The target is an FMN-binding domain protein from Ilyobacter, and the sequence used may represent a single domain of it. The binder, a nanobody (VHH) of 113 residues, is modelled against a site formed from helical segments and neighbouring loops.

Target sequence: MKKILIGIFVISSLAFGKLQDGKYYVEAEKAEWGWKPFTYMVVKNSEIIEVKHDRKNKKGEIATKDKKYNQSMAKKQGIGIKDAVSKLERDFMKSKDIEEIDSIAGATSTSKEFKAMMRYLVHKAEKGQSGQYKIPNKELK

Starting nanobody sequence: QVQLQESGGGLVQAGGSLRLSCAASGNTIADLYVGWYRQAPGKEREFVAAINRDGSTYYADSVKGRFTISRDNAKNTVYLQMNSLKPEDTAVYYCASLFSGYWGQGTQVTVSS

This is the structural model for those sequences.
């Protein structure tokens, strides 16, 4: 009897990889329109206990907490960054599998940034490489 | 799984009105963040109007004051009332459940000059 588990379960074993405790941070190399996406992740007892994705400007202001940013984005795209990020973070913390996270309609760029940055940080955590990193903007699509 | 079905599209003269409907099944419309988007031939899909679960509404600048989004929980439906229509409003209109990433099949709106 041939097993049908071969390729699928090997791919999902990244979700079973042992994560090393630590703090993991990544940001885009360059700001776009004055804002730079960033993500951090905290691993404790081999579990992801905290994830935060946001955008920051040169003054250190945070996009999810900026009322005008959120209102402007919602007028242009249908949803603000606070609502989009909150959904992405909750979905990830529930499944712990970045590949199961739906993109947010109207927030495609935010969804892609989150997924790319989370893949990057999980990879670093599997290798025990805690720290602060920068990723080229083209890798965020 | 939520499903969305648009209706109410058609041909209308400039200055006229249409009301689009987005009927939901498989979930309660009041629990959804629903948006209307449109795509004209050769153009990228663009935002039109949205209604959040808490009832907050958002409009693209190009339609503000002419279009009104509303929700009827008893009929499990979101509406887009389109007034003062212009030829530039000609497009296929889609409704979407933003948090699930589900899109309806689209309804054609054609505004003749």
């Amino acid at each position: 009897m041939k097993k049908i588990l071969i390729g699928i379960f090997v791919i999902s074993s990244l979700a079973f990889g042992k994560l090393q405790d630590g703090k993991y941070y990544v940001e885009a190399e360059k700001a776009e329109w004055g804002w730079k996406p960033f993500t951090y992740m905290v691993v404790k007892n081999s579990e992801i206990i905290e994830v935060k994705h946001d955008r920051k400007n040169k003054k250190g202001e945070i996009a999810t907490k900026d009322k005008k940013y959120n209102q402007s984005m919602a007028k242009k795209q249908g949803i603000g960054i606070k609502d989009a990020v909150s959904k992405l973070e909750r979905d990830f913390m529930k499944s712990k599998d970045i590949e199961e996270i739906d993109s947010i309609a109207g927030a495609t760029s935010t969804s892609k940034e989150f997924k790319a940055m989370m893949r990057y940080l999980v990879h670093k955590a599997e290798k025990g490489q805690s720290g602060q990193y920068k990723i080229p903007n083209k890798e965020l699509k | 799984q939520v499903q969305l079905q648009e209706s109410g599209g058609g041909l209308v003269q400039a200055g006229g009105s249409l009301r689009l409907s987005c009927a939901a099944s498989g979930n309660t419309i009041a629990d959804l963040y629903v948006g209307w988007y449109r795509q004209a031939p050769g153009k990228e899909r663009e935002f039109v109007a949205a209604i959040n679960r808490d009832g907050s509404t958002y409009y693209a600048d190009s339609v503000k004051g002419r279009f009104t989004i509303s929700r009827d929980n008893a009929k499990n439906t979101v509406y887009l009332q389109m007034n003062s229509l212009k030829p530039e409003d000609t497009a296929v209109y889609y409704c979407a459940s933003l948090f699930s990433g589900y899109w309806g099949q689209g309804t054609q709106v054609t505004v003749s000059s």

Residues are numbered sequentially along each chain, without an antibody numbering scheme. The target site comprises helical residues A74, K75, K76, Q77, D83, K87 and R90, and loop residues G78, I79 and D102 to G106. All structures and outcomes here come from computational prediction, and none reflects a binding measurement.

In the starting model, binder Y33 in CDR1 rests against target G78 and I79 and hydrogen-bonds to the G78 backbone. In CDR2, binder A50 meets target G78, N52 hydrogen-bonds to target D83, and Y58 lies against target A74. In CDR3, binder L98 contacts target I79 and A105, while F99 covers target I79, D83 and K87.

The framework also contributes: Y37 hydrogen-bonds to the backbone of target Q77, F47 spans target K75 to G78, D61 forms a salt bridge with target K75, and W103 sits against target A105. Binder R53 and K64 lie near like charges, target R90 and K75 respectively. Each mutant is made from, and compared with, the best design so far, called the incumbent. All edits are to the binder.

The first mutant combines Y58→M and Y59→D in CDR2, and ranks far worse than the start. The original tyrosines lie against target A74 and graze target K75, respectively, whereas the mutant cannot be placed reliably on the target. Losing both rings may deprive this edge of the interface of support, but neither edit can be singled out.

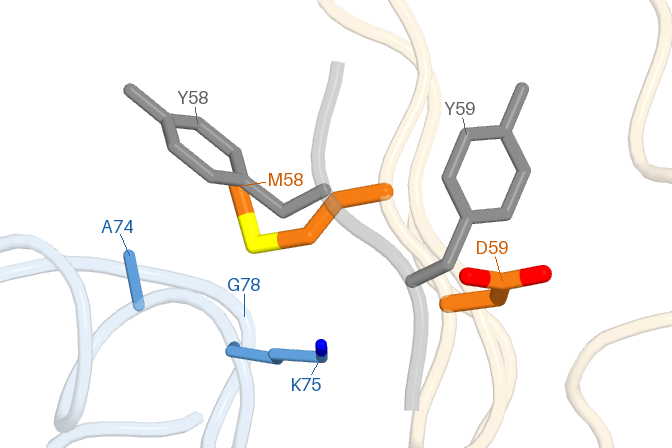
Y58→M and Y59→D near target A74, K75 and G78, with old side chains in gray, new ones in orange and target residues in blue. Throughout, dashed lines are the polar contacts of just the one model drawn; only those that persist from model to model count as bonds in the text.

Pairing Y59→H in CDR2 with S100→T in CDR3 gives a predicted gain. Histidine brushes target K75 just as tyrosine does. Threonine keeps serine's marginal contact with target D102 and also reaches target S103. These small differences do not reveal which edit matters, and both pass into the new incumbent.

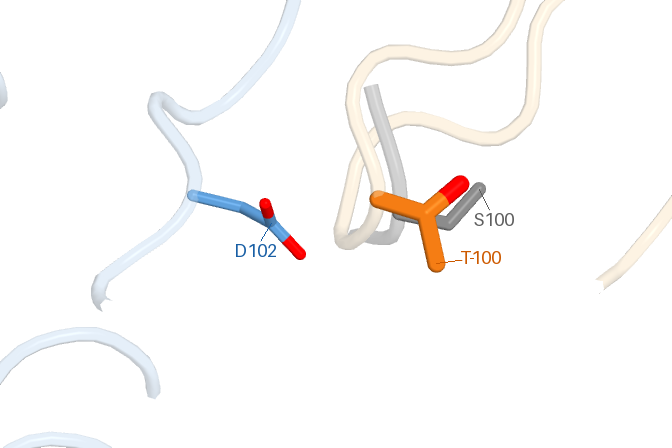
S100→T beside target D102.

The predicted effect of T100→N is positive, and the edit is carried forward. Asparagine, like threonine, only skims target D102 and S103. Its neutral amide may suit this polar rim or the shape of CDR3, although the contacts themselves do not explain the gain.

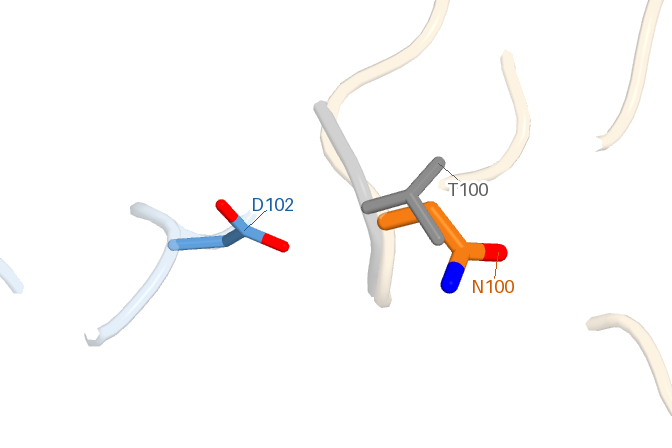
T100→N beside target D102.

Together, F99→W and N100→R produce a large predicted loss. In the incumbent, the phenylalanine lies across target I79, D83 and K87, and the asparagine sits at the rim. The mutant has no dependable binding geometry. Enlarging adjacent side chains could crowd CDR3, though their separate effects cannot be read from this pair.

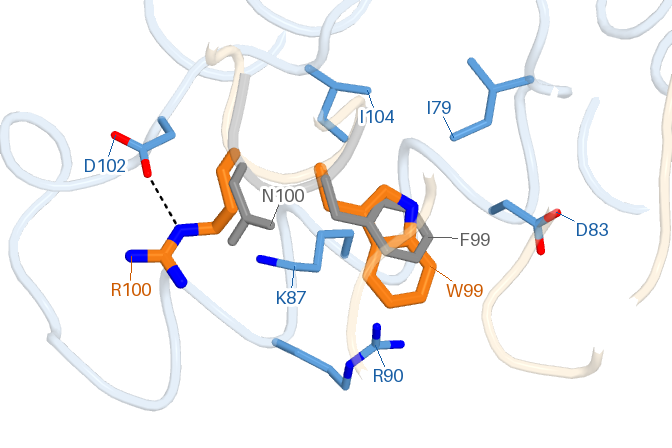
F99→W and N100→R with target I79, D83, K87, R90, D102 and I104.

L98→I is predicted to destabilize the complex strongly. Isoleucine retains leucine's contacts with target I79 and A105, including the main-chain hydrogen bond to A105, and binder F99 even gains a backbone hydrogen bond to target K87. Elsewhere, however, packing is lost between binder Y33 and target I79, binder Y37 and target Q77, and binder A50 and target G78. Branching closer to the backbone may shift how the whole nanobody sits.

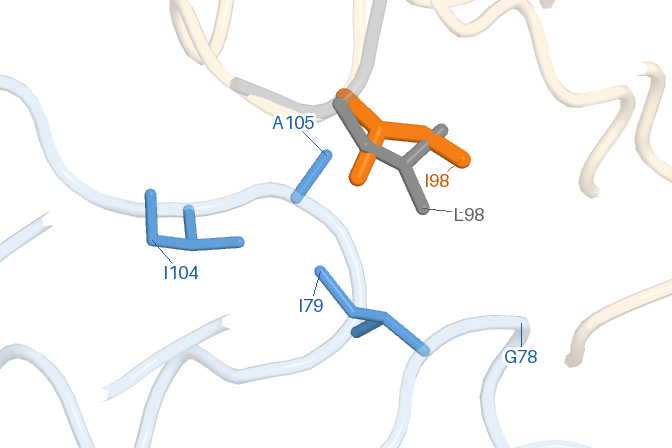
L98→I among target G78, I79, I104 and A105.

The mutant carrying A50→F and F99→V ranks far worse. The incumbent's small alanine fits against target G78, and its phenylalanine reaches target I79, D83 and K87. After the edits, no convincing arrangement of the complex emerges. Crowding at the first position and lost coverage at the second are both plausible causes.

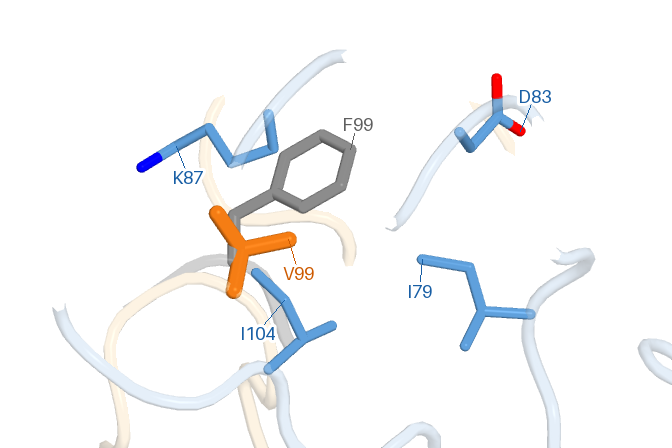
F99→V, overlaid on the incumbent's pose, with target I79, D83, K87 and I104.

On its own, N100→R has a strongly negative predicted effect. Arginine still grazes target D102 but no longer reaches target S103, and binder Y37 loses its packing against target Q77. No salt bridge appears despite the nearby aspartate. The position seems to suit a compact, neutral polar residue better than a long cationic one.

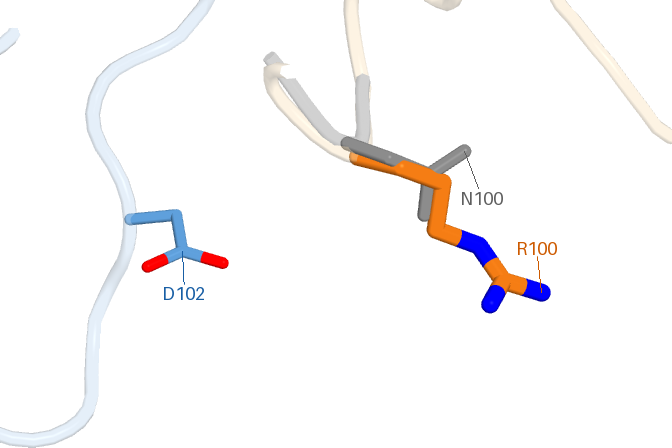
N100→R beside target D102.

Y102→W, in CDR3, results in a predicted loss. Neither the tyrosine nor the tryptophan makes a persistent contact with the target, so the contacts offer no explanation. An indirect effect of the larger ring on the loop is possible.

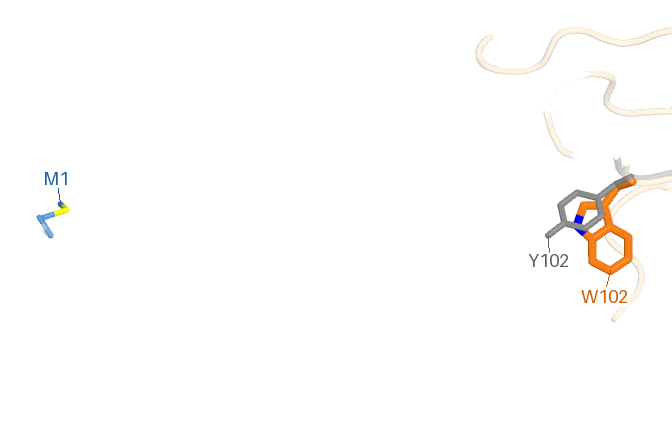
Binder Y102→W with target M1.

In CDR1, Y33→D ranks far below the incumbent. Tyrosine covers target G78 and I79 and hydrogen-bonds to the G78 backbone, while the aspartate mutant has no well-defined position on the target. A short, charged side chain probably cannot replace either the ring's surface or the hydroxyl's reach.

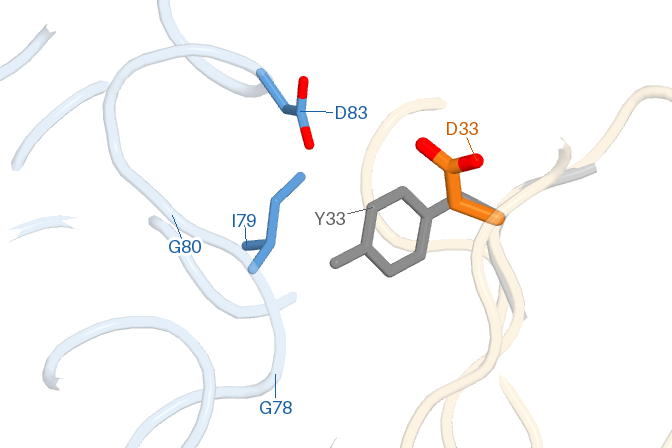
Y33→D, overlaid on the incumbent's pose, with target G78, I79, G80 and D83.

Y33→F brings a large predicted loss. The ring still meets target I79, but the hydrogen bond and packing with target G78 disappear, as does the contact between binder A50 and that glycine. Since the edit removes only a hydroxyl, the result suggests that this group anchors the nanobody to the target backbone and that an aromatic ring alone is insufficient.

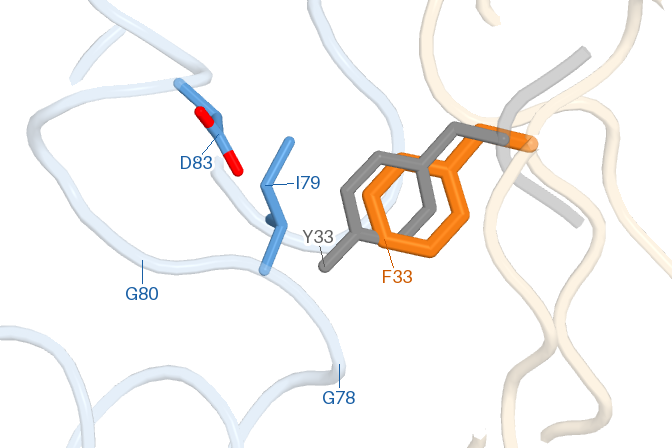
Y33→F with target G78, I79, G80 and D83.

For F99→L, the predicted effect is strongly negative. Leucine touches target I79, D83 and K87, as phenylalanine does, so a change of partners is not the explanation. A broad, flat ring may fit this surface more closely than a smaller branched chain.

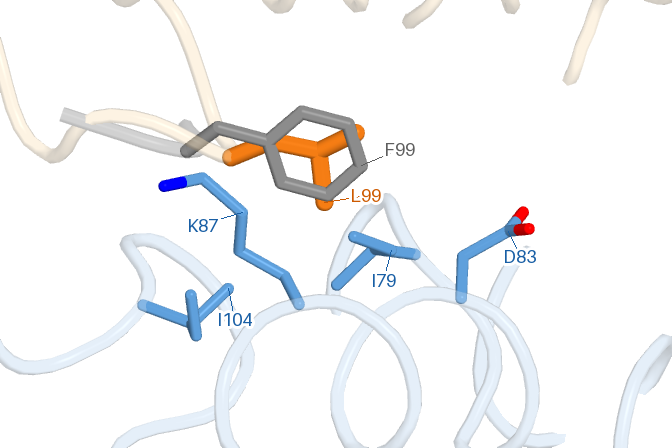
F99→L against target I79, D83, K87 and I104.

Combining Y58→S with L98→F is predicted to destabilize the complex severely. Before the edits, the tyrosine rests on target A74 and the leucine on target I79 and A105. Afterwards, the model is too uncertain to assign contacts. Serine removes surface at the edge while phenylalanine adds bulk at the centre, and either could be responsible.

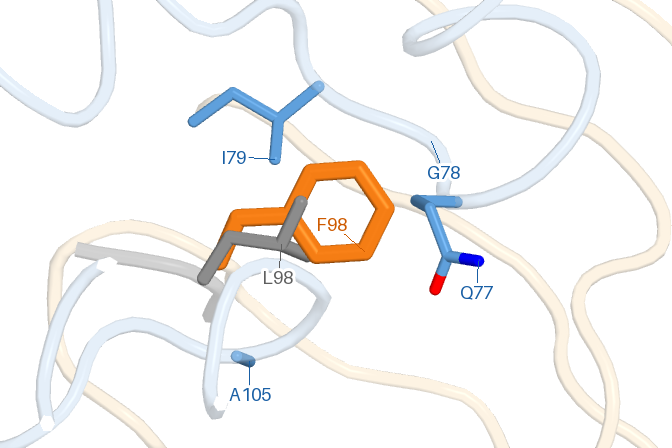
L98→F among target Q77, G78, I79 and A105.

F99→V alone ranks far worse than the incumbent. With the ring over target I79, D83 and K87 gone, the nanobody finds no reliable placement, so valine is disruptive even without the earlier A50→F. Taken with the leucine mutant, this suggests that smaller aliphatic residues cannot stand in for phenylalanine here.

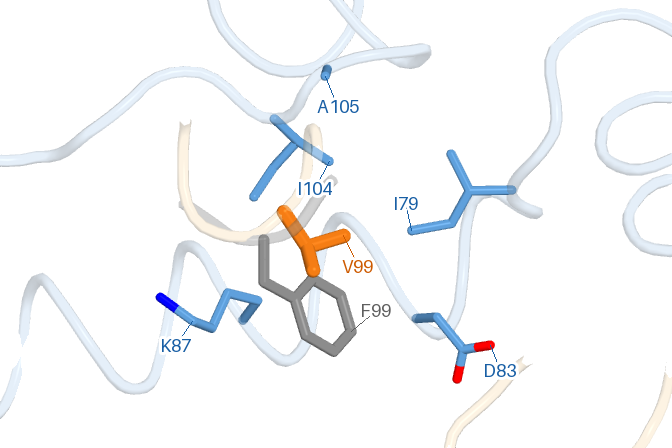
F99→V, overlaid on the incumbent's pose, with target I79, D83, K87, I104 and A105.

G101→N, in CDR3, is predicted to stabilize the complex and joins the incumbent. Glycine makes only glancing contact with target S103 and A105, whereas asparagine settles against S103. The added polar side chain probably fills space beside the serine, and replacing glycine may also make the loop less flexible.

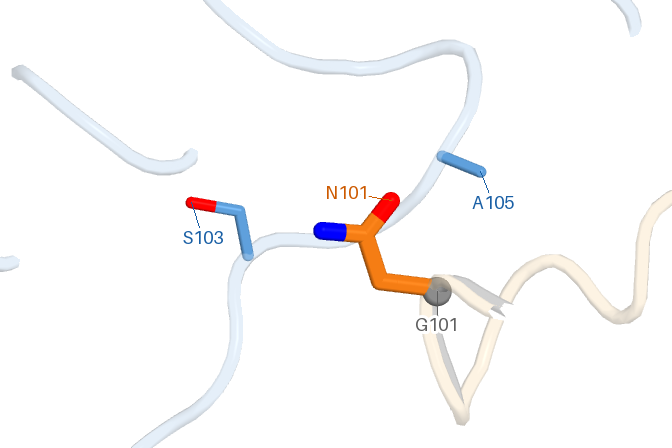
G101→N beside target S103 and A105.

A predicted loss follows from L98→M. Methionine preserves the contacts with target I79 and A105 and the main-chain hydrogen bond, and additionally reaches target G78. The extra contact does not translate into a better design, perhaps because a flexible, unbranched chain fits this spot less precisely than leucine.

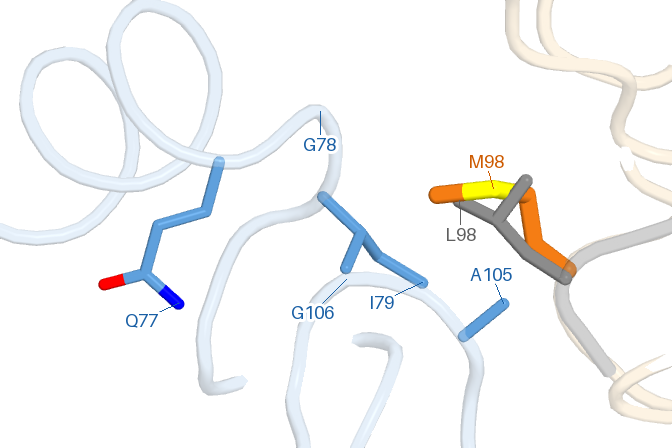
L98→M among target Q77, G78, I79, A105 and G106.

Y58→L has a negative predicted effect. Leucine keeps tyrosine's contact with target A74 and adds target K75 and G78. However, binder A50 no longer rests on target G78, and binder N52 loses its hydrogen bond to target D83. The new local packing may come at the cost of how the rest of CDR2 is seated.

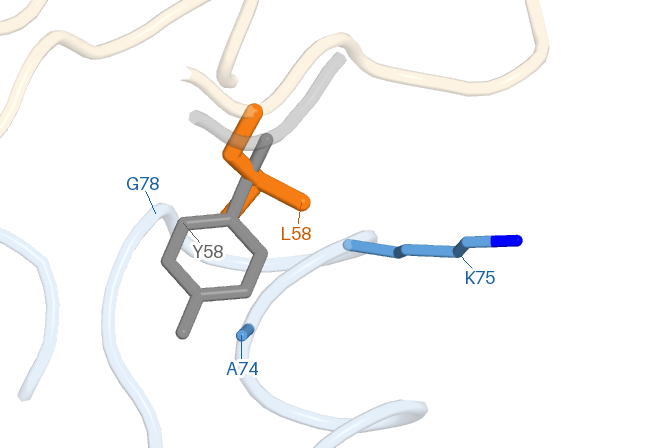
Y58→L near target A74, K75 and G78.

Y33→T together with S97→M gives a large predicted loss. In the incumbent, the tyrosine engages target G78 and I79, while the CDR3 serine scarcely reaches target A105. The mutant yields no trustworthy model of the complex. The result is consistent with the other replacements of binder Y33, although the larger residue at position 97 may contribute.

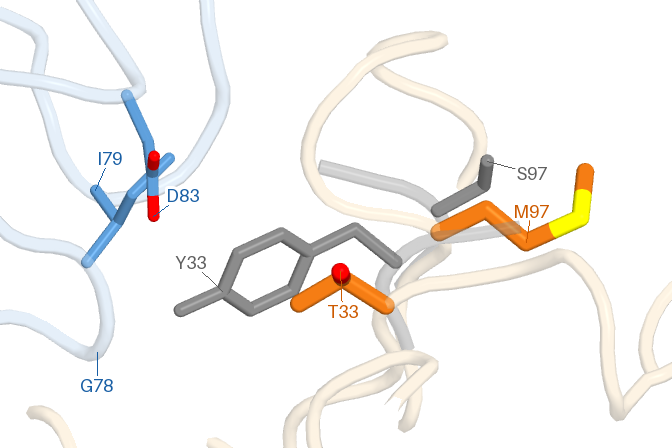
Y33→T and S97→M with target G78, I79 and D83.

The best design overall differs from the start by Y59→H, S100→N (by way of threonine) and G101→N. It ranks far better than the starting nanobody, and its interface is predicted with confidence.

Final nanobody sequence: QVQLQESGGGLVQAGGSLRLSCAASGNTIADLYVGWYRQAPGKEREFVAAINRDGSTYHADSVKGRFTISRDNAKNTVYLQMNSLKPEDTAVYYCASLFNNYWGQGTQVTVSS

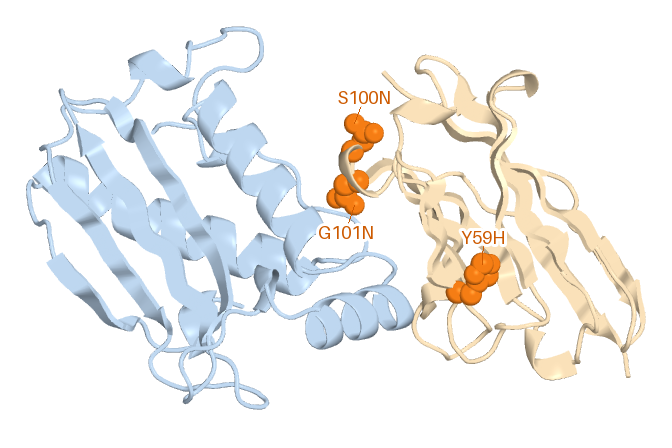
The final complex, with the target in pale blue, the binder in pale orange and side chains that differ from the start as orange spheres.

Against this target, the predictions favor a binder that surrounds target G78, I79 and A105 with closely fitted side chains and hydrogen-bonds to the exposed backbone. Binder position 33 does best with tyrosine, hydroxyl included, and position 98 with leucine. Position 99 does best with phenylalanine, which in the final model lies on target I79, K87 and I104, and tyrosine is preferred at position 58. Binder Y37, F47, A50, N52, D61 and W103 supply further packing and polar contacts, though none is tested alone.

The predicted gains that can be traced to single edits lie at the rim, where asparagines at binder positions 100 and 101 face the target's D102 and S103 loop. The predictions disfavor arginine at binder position 100, tryptophan at 102, and even conservative replacements at 33, 98 and 99. They also argue against adding local contacts at the expense of the existing fit around target G78.